A helical alanine, small enough for several binder side chains to gather around it, lay at the centre of the site on thymidylate kinase from Myxococcota. The design directed at this site was a 70-residue minibinder. All structures and binding outcomes described here were computational predictions, not measurements.

Target sequence: MNEQPTAQAPRFVVFEGIDGSGTTTQQARVAERLRARGHRVHETREPSTGQIGELARALLAVVPGRPVTVDPAALALLFAADRLEHLTREVEPALARGEIVICDRYVISSWVYQSLECDGAWVRTLNARARWPDLTFVFDLDPTLALARVAQRRASTGQVVERFDVPQTQRDLARGYAEVLADQLDGVERVDASLSIDAVTEAIVGRCIAHGL

Starting binder sequence: DDDINLVKTVKIGKYTFFVFQDDDGNITVVVMEEDTNPKMAATYKDGEITLKEDAPYKEEVVEIIRKVLQ

Backbone model:
């Protein structure tokens, strides 16, 4: 009697969504839950903490009274370059040690964010060498609800306004993520981010368990 | 074009109301209780205010919308 092949459990997991959709909060919560199940988990994010990632992050900052001077194509190249360095220096070594990697933002962020100002086919080509994640959760949230979360956070922390933080951009970004979900790509799953914080955590953990984690 | 902007923030009791308005003049009011999940409280579109059944301070929310429309 032949045994069916056992599907490999996902190791490289990505969280995607507009600002205010809860990806960072859920990354920490899901990582804790997977650790409680016996997994070693490496949490990371993009732009990375590497030199290229720090440059990209600095260029995202909006300085009042300064004109925007960075070429959108140059910015797209920096994110793609950071991604390849992040994979080499951090993600691939963690995977090789047998860790689950949960990465807050990855290739789909470039597709959605950089296509606002660049040709989308070109942005996809720039990122074609990046390792495809085993599982990506796209946090689906009404952009107006997300903006309220962002507004509350800024009032309490004094967070710096970034290039893509304006309300019109948030609607366009939400549309971009909805279009990615409509493509039904392998390993890409929708998360209803309008649920309570606990319910979102349970939904993601449940999907991880269903995939063999 | 559907630009949406935060035009007002109002605290009433334990709730914070965020008032957004787009270029067409449509209004969305979102309510939060401290750091809880944001919820829709009301919308204004095509001359009509629609309140959510569970919205707190409904009379105050209507007045907030009317002041923004002035």
């Amino acid at each position: 009697m032949n045994e069916q092949p056992t599907a490999q459990a996902p190791r490289f997991v990505v969280f995607e969504g507009i600002d205010g959709s809860g990806t960072t909060t859920q990354q920490a919560r899901v990582a804790e839950r997977l650790r409680a199940r016996g997994h070693r988990v490496h949490e990371t994010r993009e732009p990375s903490t590497g030199q290229i990632g720090e440059l990209a992050r600095a260029l995202l900052a909006v300085v009042p009274g300064r004109p925007v001077t960075v070429d959108p194509a140059a910015l797209a190249l920096l994110f793609a370059a950071d991604r390849l360095e992040h994979l080499t220096r951090e993600v691939e070594p963690a995977l090789a040690r047998g860790e689950i990697v949960i990465c807050d933002r990855y290739v789909i962020s470039s597709w959605v964010y950089q296509s606002l100002e660049c040709d989308g086919a070109w942005v996809r080509t720039l990122n074609a060498r990046a390792r495809w994640p085993d599982l990506t959760f796209v946090f689906d949230l009404d952009p107006t609800l997300a903006l309220a979360r962002v507004a509350q956070r800024r009032a309490s922390t004094g967070q710096v306004v970034e290039r893509f933080d304006v309300p019109q951009t948030q609607r366009d970004l939400a549309r971009g993520y909805a279009e990615v979900l409509a493509d039904q790509l392998d390993g890409v799953e929708r998360v209803d981010a309008s649920l309570s914080i606990d319910a979102v955590t349970e939904a993601i953990v449940g999907r991880c368990i269903a995939h063999g984690l | 074009d559907d630009d949406i902007n935060l035009v007002k923030t109002v605290k009433i009791g334990k709730y914070t109301f965020f008032v957004f308005q787009d270029d067409d003049g449509n209004i969305t009011v979102v309510v939060m209780e401290e750091d809880t999940n944001p919820k829709m409280a009301a919308t204004y579109k095509d001359g009509e205010i629609t309140l959510k059944e569970d919205a707190p301070y409904k009379e105050e929310v209507v007045e907030i919308i009317r002041k923004v429309l002035q």

The binder initially laid its strands across the target helix bearing this alanine, A148. Binder residues F18, F20, T28, V30, M32 and M40 covered the stretch from target T144 to Q152, while the binder's N-terminus met target Q168 and R171, and its loop between strands 3 and 4 reached target L195 and S196. Each mutant was made from, and compared with, the best design up to that point, termed the baseline.

Carrying D22E, the binder was predicted to attach about as firmly as before. On strand 2, D22 had made no steady contact, whereas the longer glutamate reached target R171 and formed a salt bridge. Such a pair may gain little more than it pays in lost hydration and flexibility. The mutation was not kept.

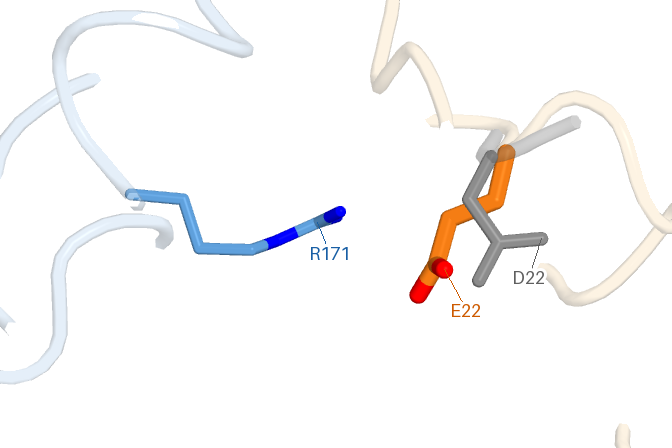
Binder mutation D22E beside target R171, with the old side chain in gray, the new one in orange and the target in blue. Here and below, any dashes link polar atoms that lie close in one sampled model; a bond that most other predictions lack is treated as absent in the text.

The M32W substitution reduced predicted affinity and was discarded. The strand 3 methionine had rested against target A148, R149 and Q152, but tryptophan retained only Q152. Despite some new packing elsewhere, binder F18 lost target A148, binder N37 lost target S196, and binder E34 lost its backbone hydrogen bond to target Q152. A rigid indole probably followed the helix surface less well than a flexible methionine.

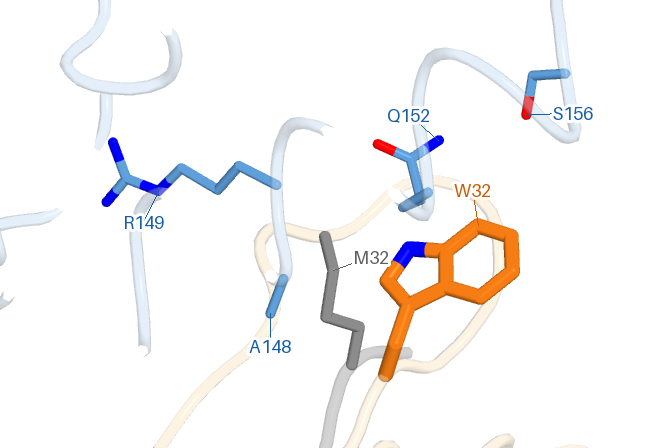
Binder mutation M32W with target A148, R149, Q152 and S156.

In the model, I4S left the strength of the interface about the same. Isoleucine on strand 1 had leaned on target R171, whereas serine, in an altered binding pose, only grazed target Q152 and I197. The isoleucine contact thus appeared dispensable, although the change in pose complicated that reading. The baseline was retained.

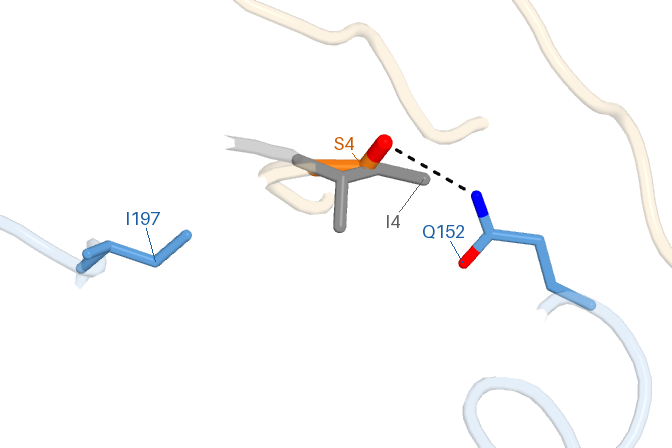
Binder mutation I4S with target Q152 and I197, the old binder superimposed on the new pose.

The P38V mutant outperformed the baseline in predicted binding and replaced it. Valine touched the same target residues as proline, L145 and R149, but the surrounding loop changed its bonding. Binder T36 gained a backbone hydrogen bond to target R149, while the bonds from binder E34 to target Q152 and from binder N37 to target L195 disappeared. Removing the proline ring may have let the loop settle better while preserving a nonpolar contact.

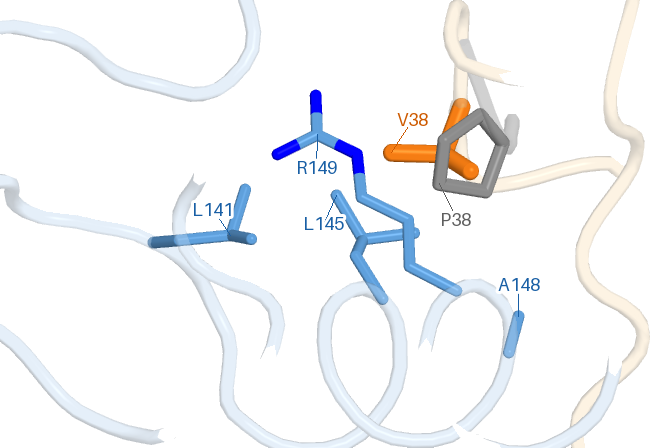
Binder mutation P38V with target L141, L145, A148 and R149.

With M40K, the binder was expected to hold the target with roughly equal firmness. Methionine on strand 4 had lain against target D142 and L145, and lysine exchanged that packing for a salt bridge to D142. The gain and loss plausibly cancelled, and the baseline still carried P38V alone.

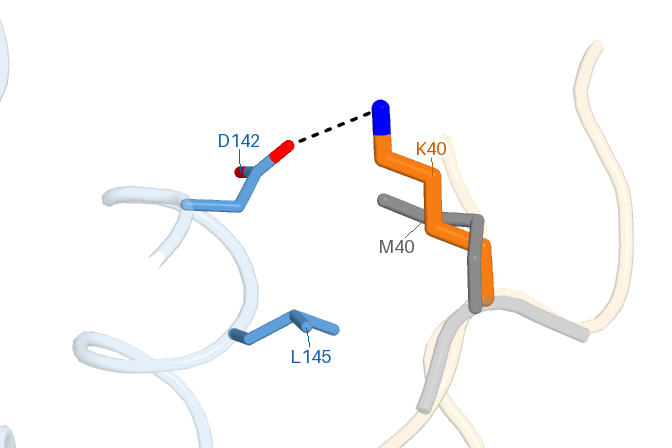
Binder mutation M40K with target D142 and L145.

The F18Y substitution lowered computed affinity and was not adopted. Both rings contacted target A148, A151 and Q152 from strand 2, although binder D35 now touched Q152 instead of hydrogen bonding to it. The added hydroxyl may have been poorly accommodated by this largely nonpolar patch, but the similar contacts left the cause uncertain.

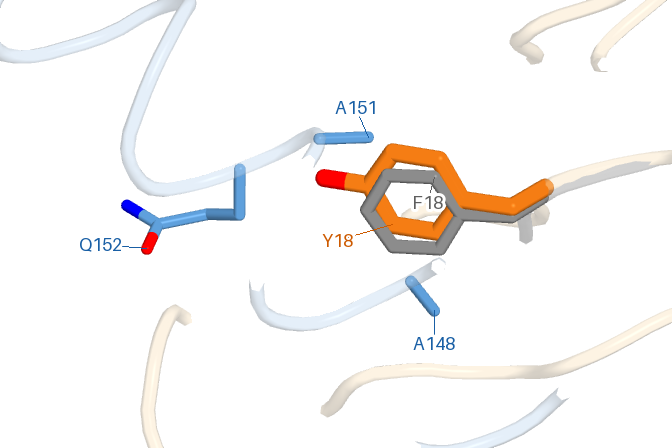
Binder mutation F18Y with target A148, A151 and Q152.

Modelling indicated that D2N+D3N+N37P greatly weakened the interface. In the baseline, binder D2 had made a backbone hydrogen bond to target R171, D3 had brushed target Q168 and R171, and N37 had rested on target S196. The mutant could not be placed reliably on the target, so there were no new contacts to interpret and no single mutation could be blamed. The set was dropped.

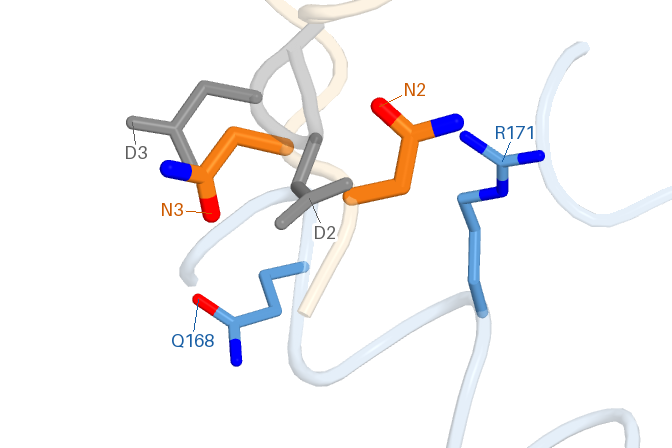
Binder mutations D2N and D3N with target Q168 and R171.

The set F20I+V30W+M40R fell far below the baseline in predicted binding and was also dropped. Binder F20 had covered target T144, L147 and A148, V30 had covered target T144, L145 and A148, and M40 had met target D142 and L145. No dependable arrangement emerged for the mutant. Reshaping the central nonpolar surface while adding a charge beside it probably spoiled the fit, though the individual effects were unresolved.

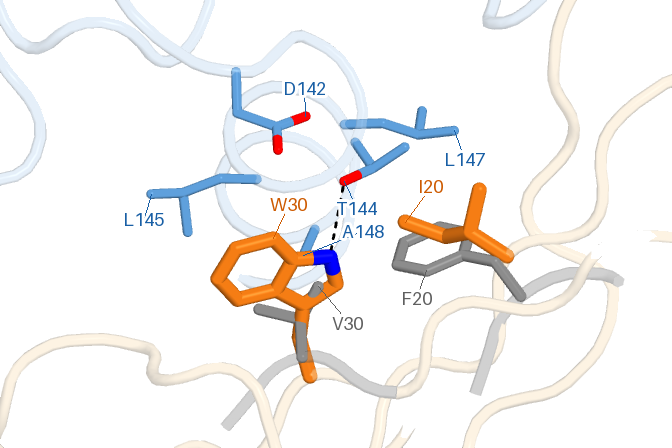
Binder mutations F20I and V30W with target D142, T144, L145, L147 and A148.

Bearing F20W, the binder was predicted to attach much less firmly. Tryptophan kept the contacts with target T144 and L147 but lost A148, suggesting that the larger ring could not sit as closely against the centre of the site. Phenylalanine was retained.

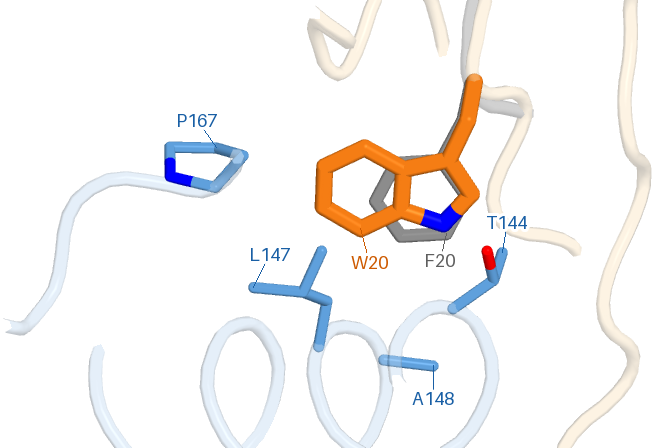
Binder mutation F20W with target T144, L147, A148 and P167.

The D2N+T36G+M40K substitutions enhanced predicted affinity and joined P38V in the baseline. Binder N2 only skimmed target R171, where D2 had made a backbone hydrogen bond. In the loop, G36 preserved the backbone bond to target R149, while binder D35 lost its hydrogen bond to target Q152. Binder K40 again traded methionine's packing for a salt bridge to target D142. Because M40K alone had been neutral, the gain presumably required at least one of the other mutations, perhaps through the backbone freedom of glycine, but the contacts did not settle this.

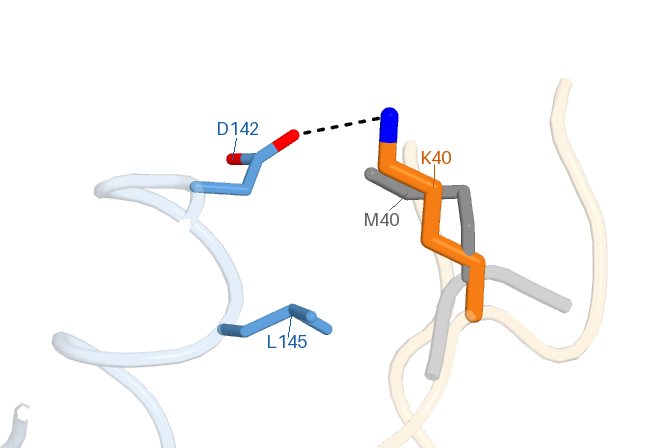
Binder mutation M40K, from D2N+T36G+M40K, with target D142 and L145.

According to the model, N37P strengthened the interface, and it was carried forward. Asparagine had touched target S196, whereas proline lay against both L195 and S196. Binder D35 gained packing and a backbone-to-backbone hydrogen bond with target I197, and binder L6 reached target F164, although binder G36 lost its bond to target R149. Proline may have fixed the binder loop in a shape complementary to this target segment. The earlier failure of D2N+D3N+N37P therefore pointed to D3N or to the different sequence background, neither of which was tested separately.

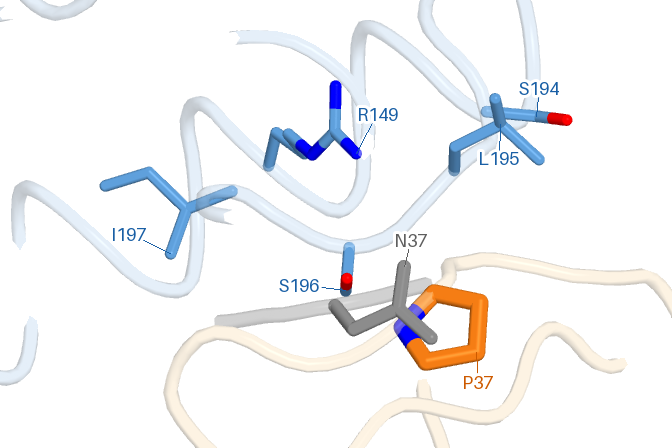
Binder mutation N37P with target R149, S194, L195, S196 and I197.

The D1Y mutant roughly matched the baseline in predicted binding and was not kept. The terminal aspartate had scarcely met target Q168, while tyrosine lay against target Q168, D172 and R175 and hydrogen bonded to R175. Binder L6, however, lost target F164. That loss, or the cost of ordering a chain end, may have offset the new contacts.

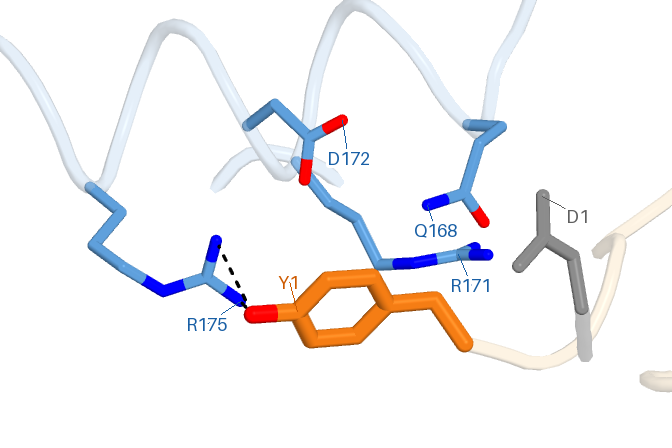
Binder mutation D1Y with target Q168, R171, D172 and R175, the old binder superimposed on the new pose.

Carrying D1G, the binder was expected to attach with about the same firmness, so the baseline stood. Glycine gave up the marginal contact with target Q168, and binder L6 again lost target F164. Since nothing replaced these contacts, neither appeared to contribute much.

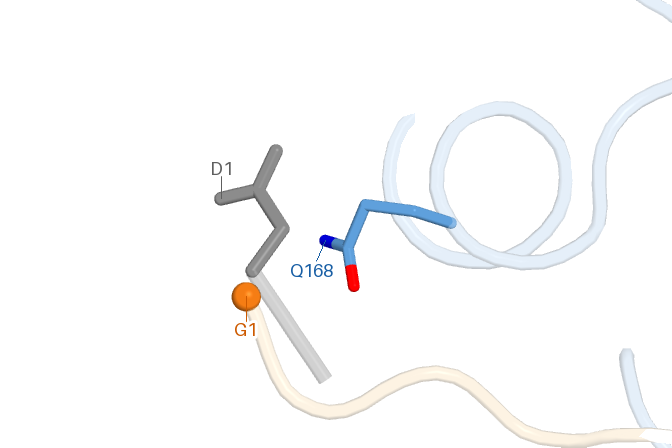
Binder mutation D1G with target Q168.

The F18R substitution sharply reduced predicted affinity and was rejected. Phenylalanine had covered target A148, A151 and Q152, but with arginine no trustworthy complex was obtained. Alanine methyl groups offer a charged side chain nothing in return for its lost water, which probably made arginine a poor match here.

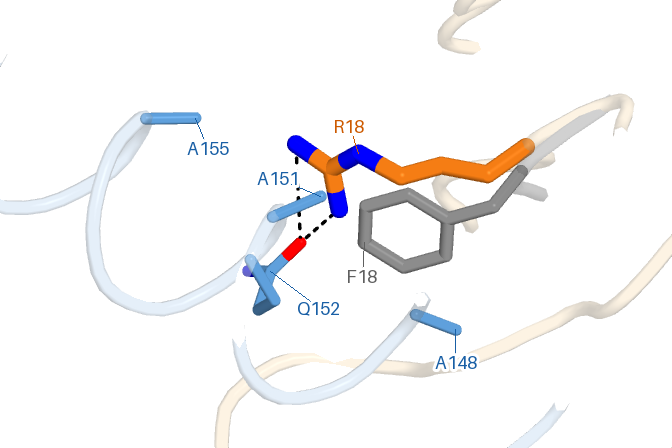
Binder mutation F18R with target A148, A151, Q152 and A155.

The N2K mutation left the modelled interface about as strong as before and was not adopted. Lysine made the same backbone hydrogen bond to target R171 that asparagine made in this baseline, consistent with a contact needing no particular side chain. Binder D1 gained a salt bridge to target R175 but approached the like charge of target D172, and binder L6 lost target F164.

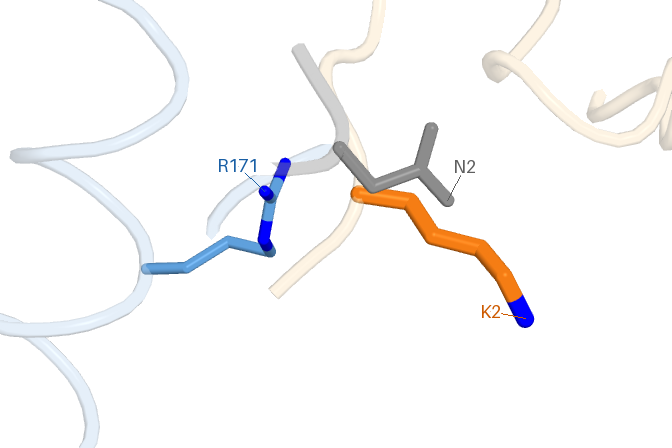
Binder mutation N2K with target R171.

The best design overall carried D2N+T36G+N37P+P38V+M40K. It was predicted to bind far better than the starting design, and its interface was modelled with confidence.

Final binder sequence: DNDINLVKTVKIGKYTFFVFQDDDGNITVVVMEEDGPVKKAATYKDGEITLKEDAPYKEEVVEIIRKVLQ

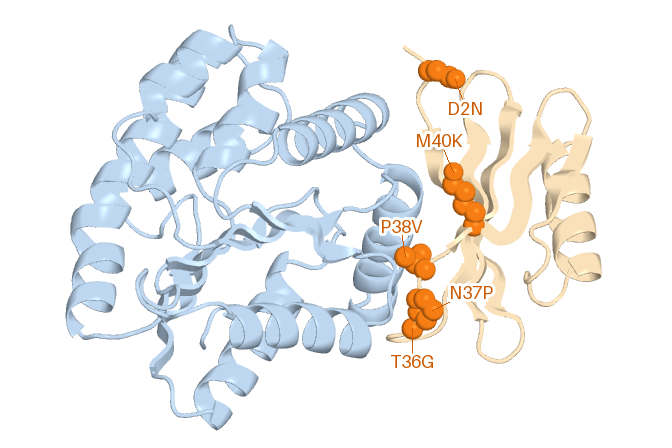
The final complex, with the target in pale blue, the binder in pale orange and the side chains that differ from the start as orange spheres.

Taken together, the predictions favored a closely fitted nonpolar surface around target A148, supplied by binder F18, F20, V30 and M32, with T28 alongside on target T144. Phenylalanine was preferred at binder positions 18 and 20 and methionine at 32, while V30 was changed only in combination. The changes to avoid were a hydroxyl or a positive charge at position 18 and the bulk of tryptophan at 20 or 32.

Beside this core, the predictions favored valine at binder position 38, against target L145 and S194, and proline at 37, against target L195 and S196, in a loop that also contained G36. In the final model, this loop made backbone-to-backbone hydrogen bonds from D35 to target I197 and from V38 to target S194. Binder position 40 accepted either methionine or lysine opposite target D142. Single mutations at binder positions 1, 2, 4 and 22 made little predicted difference, even when they added salt bridges or hydrogen bonds, so the predictions favored preserving the core and refining the adjoining loop over adding peripheral contacts.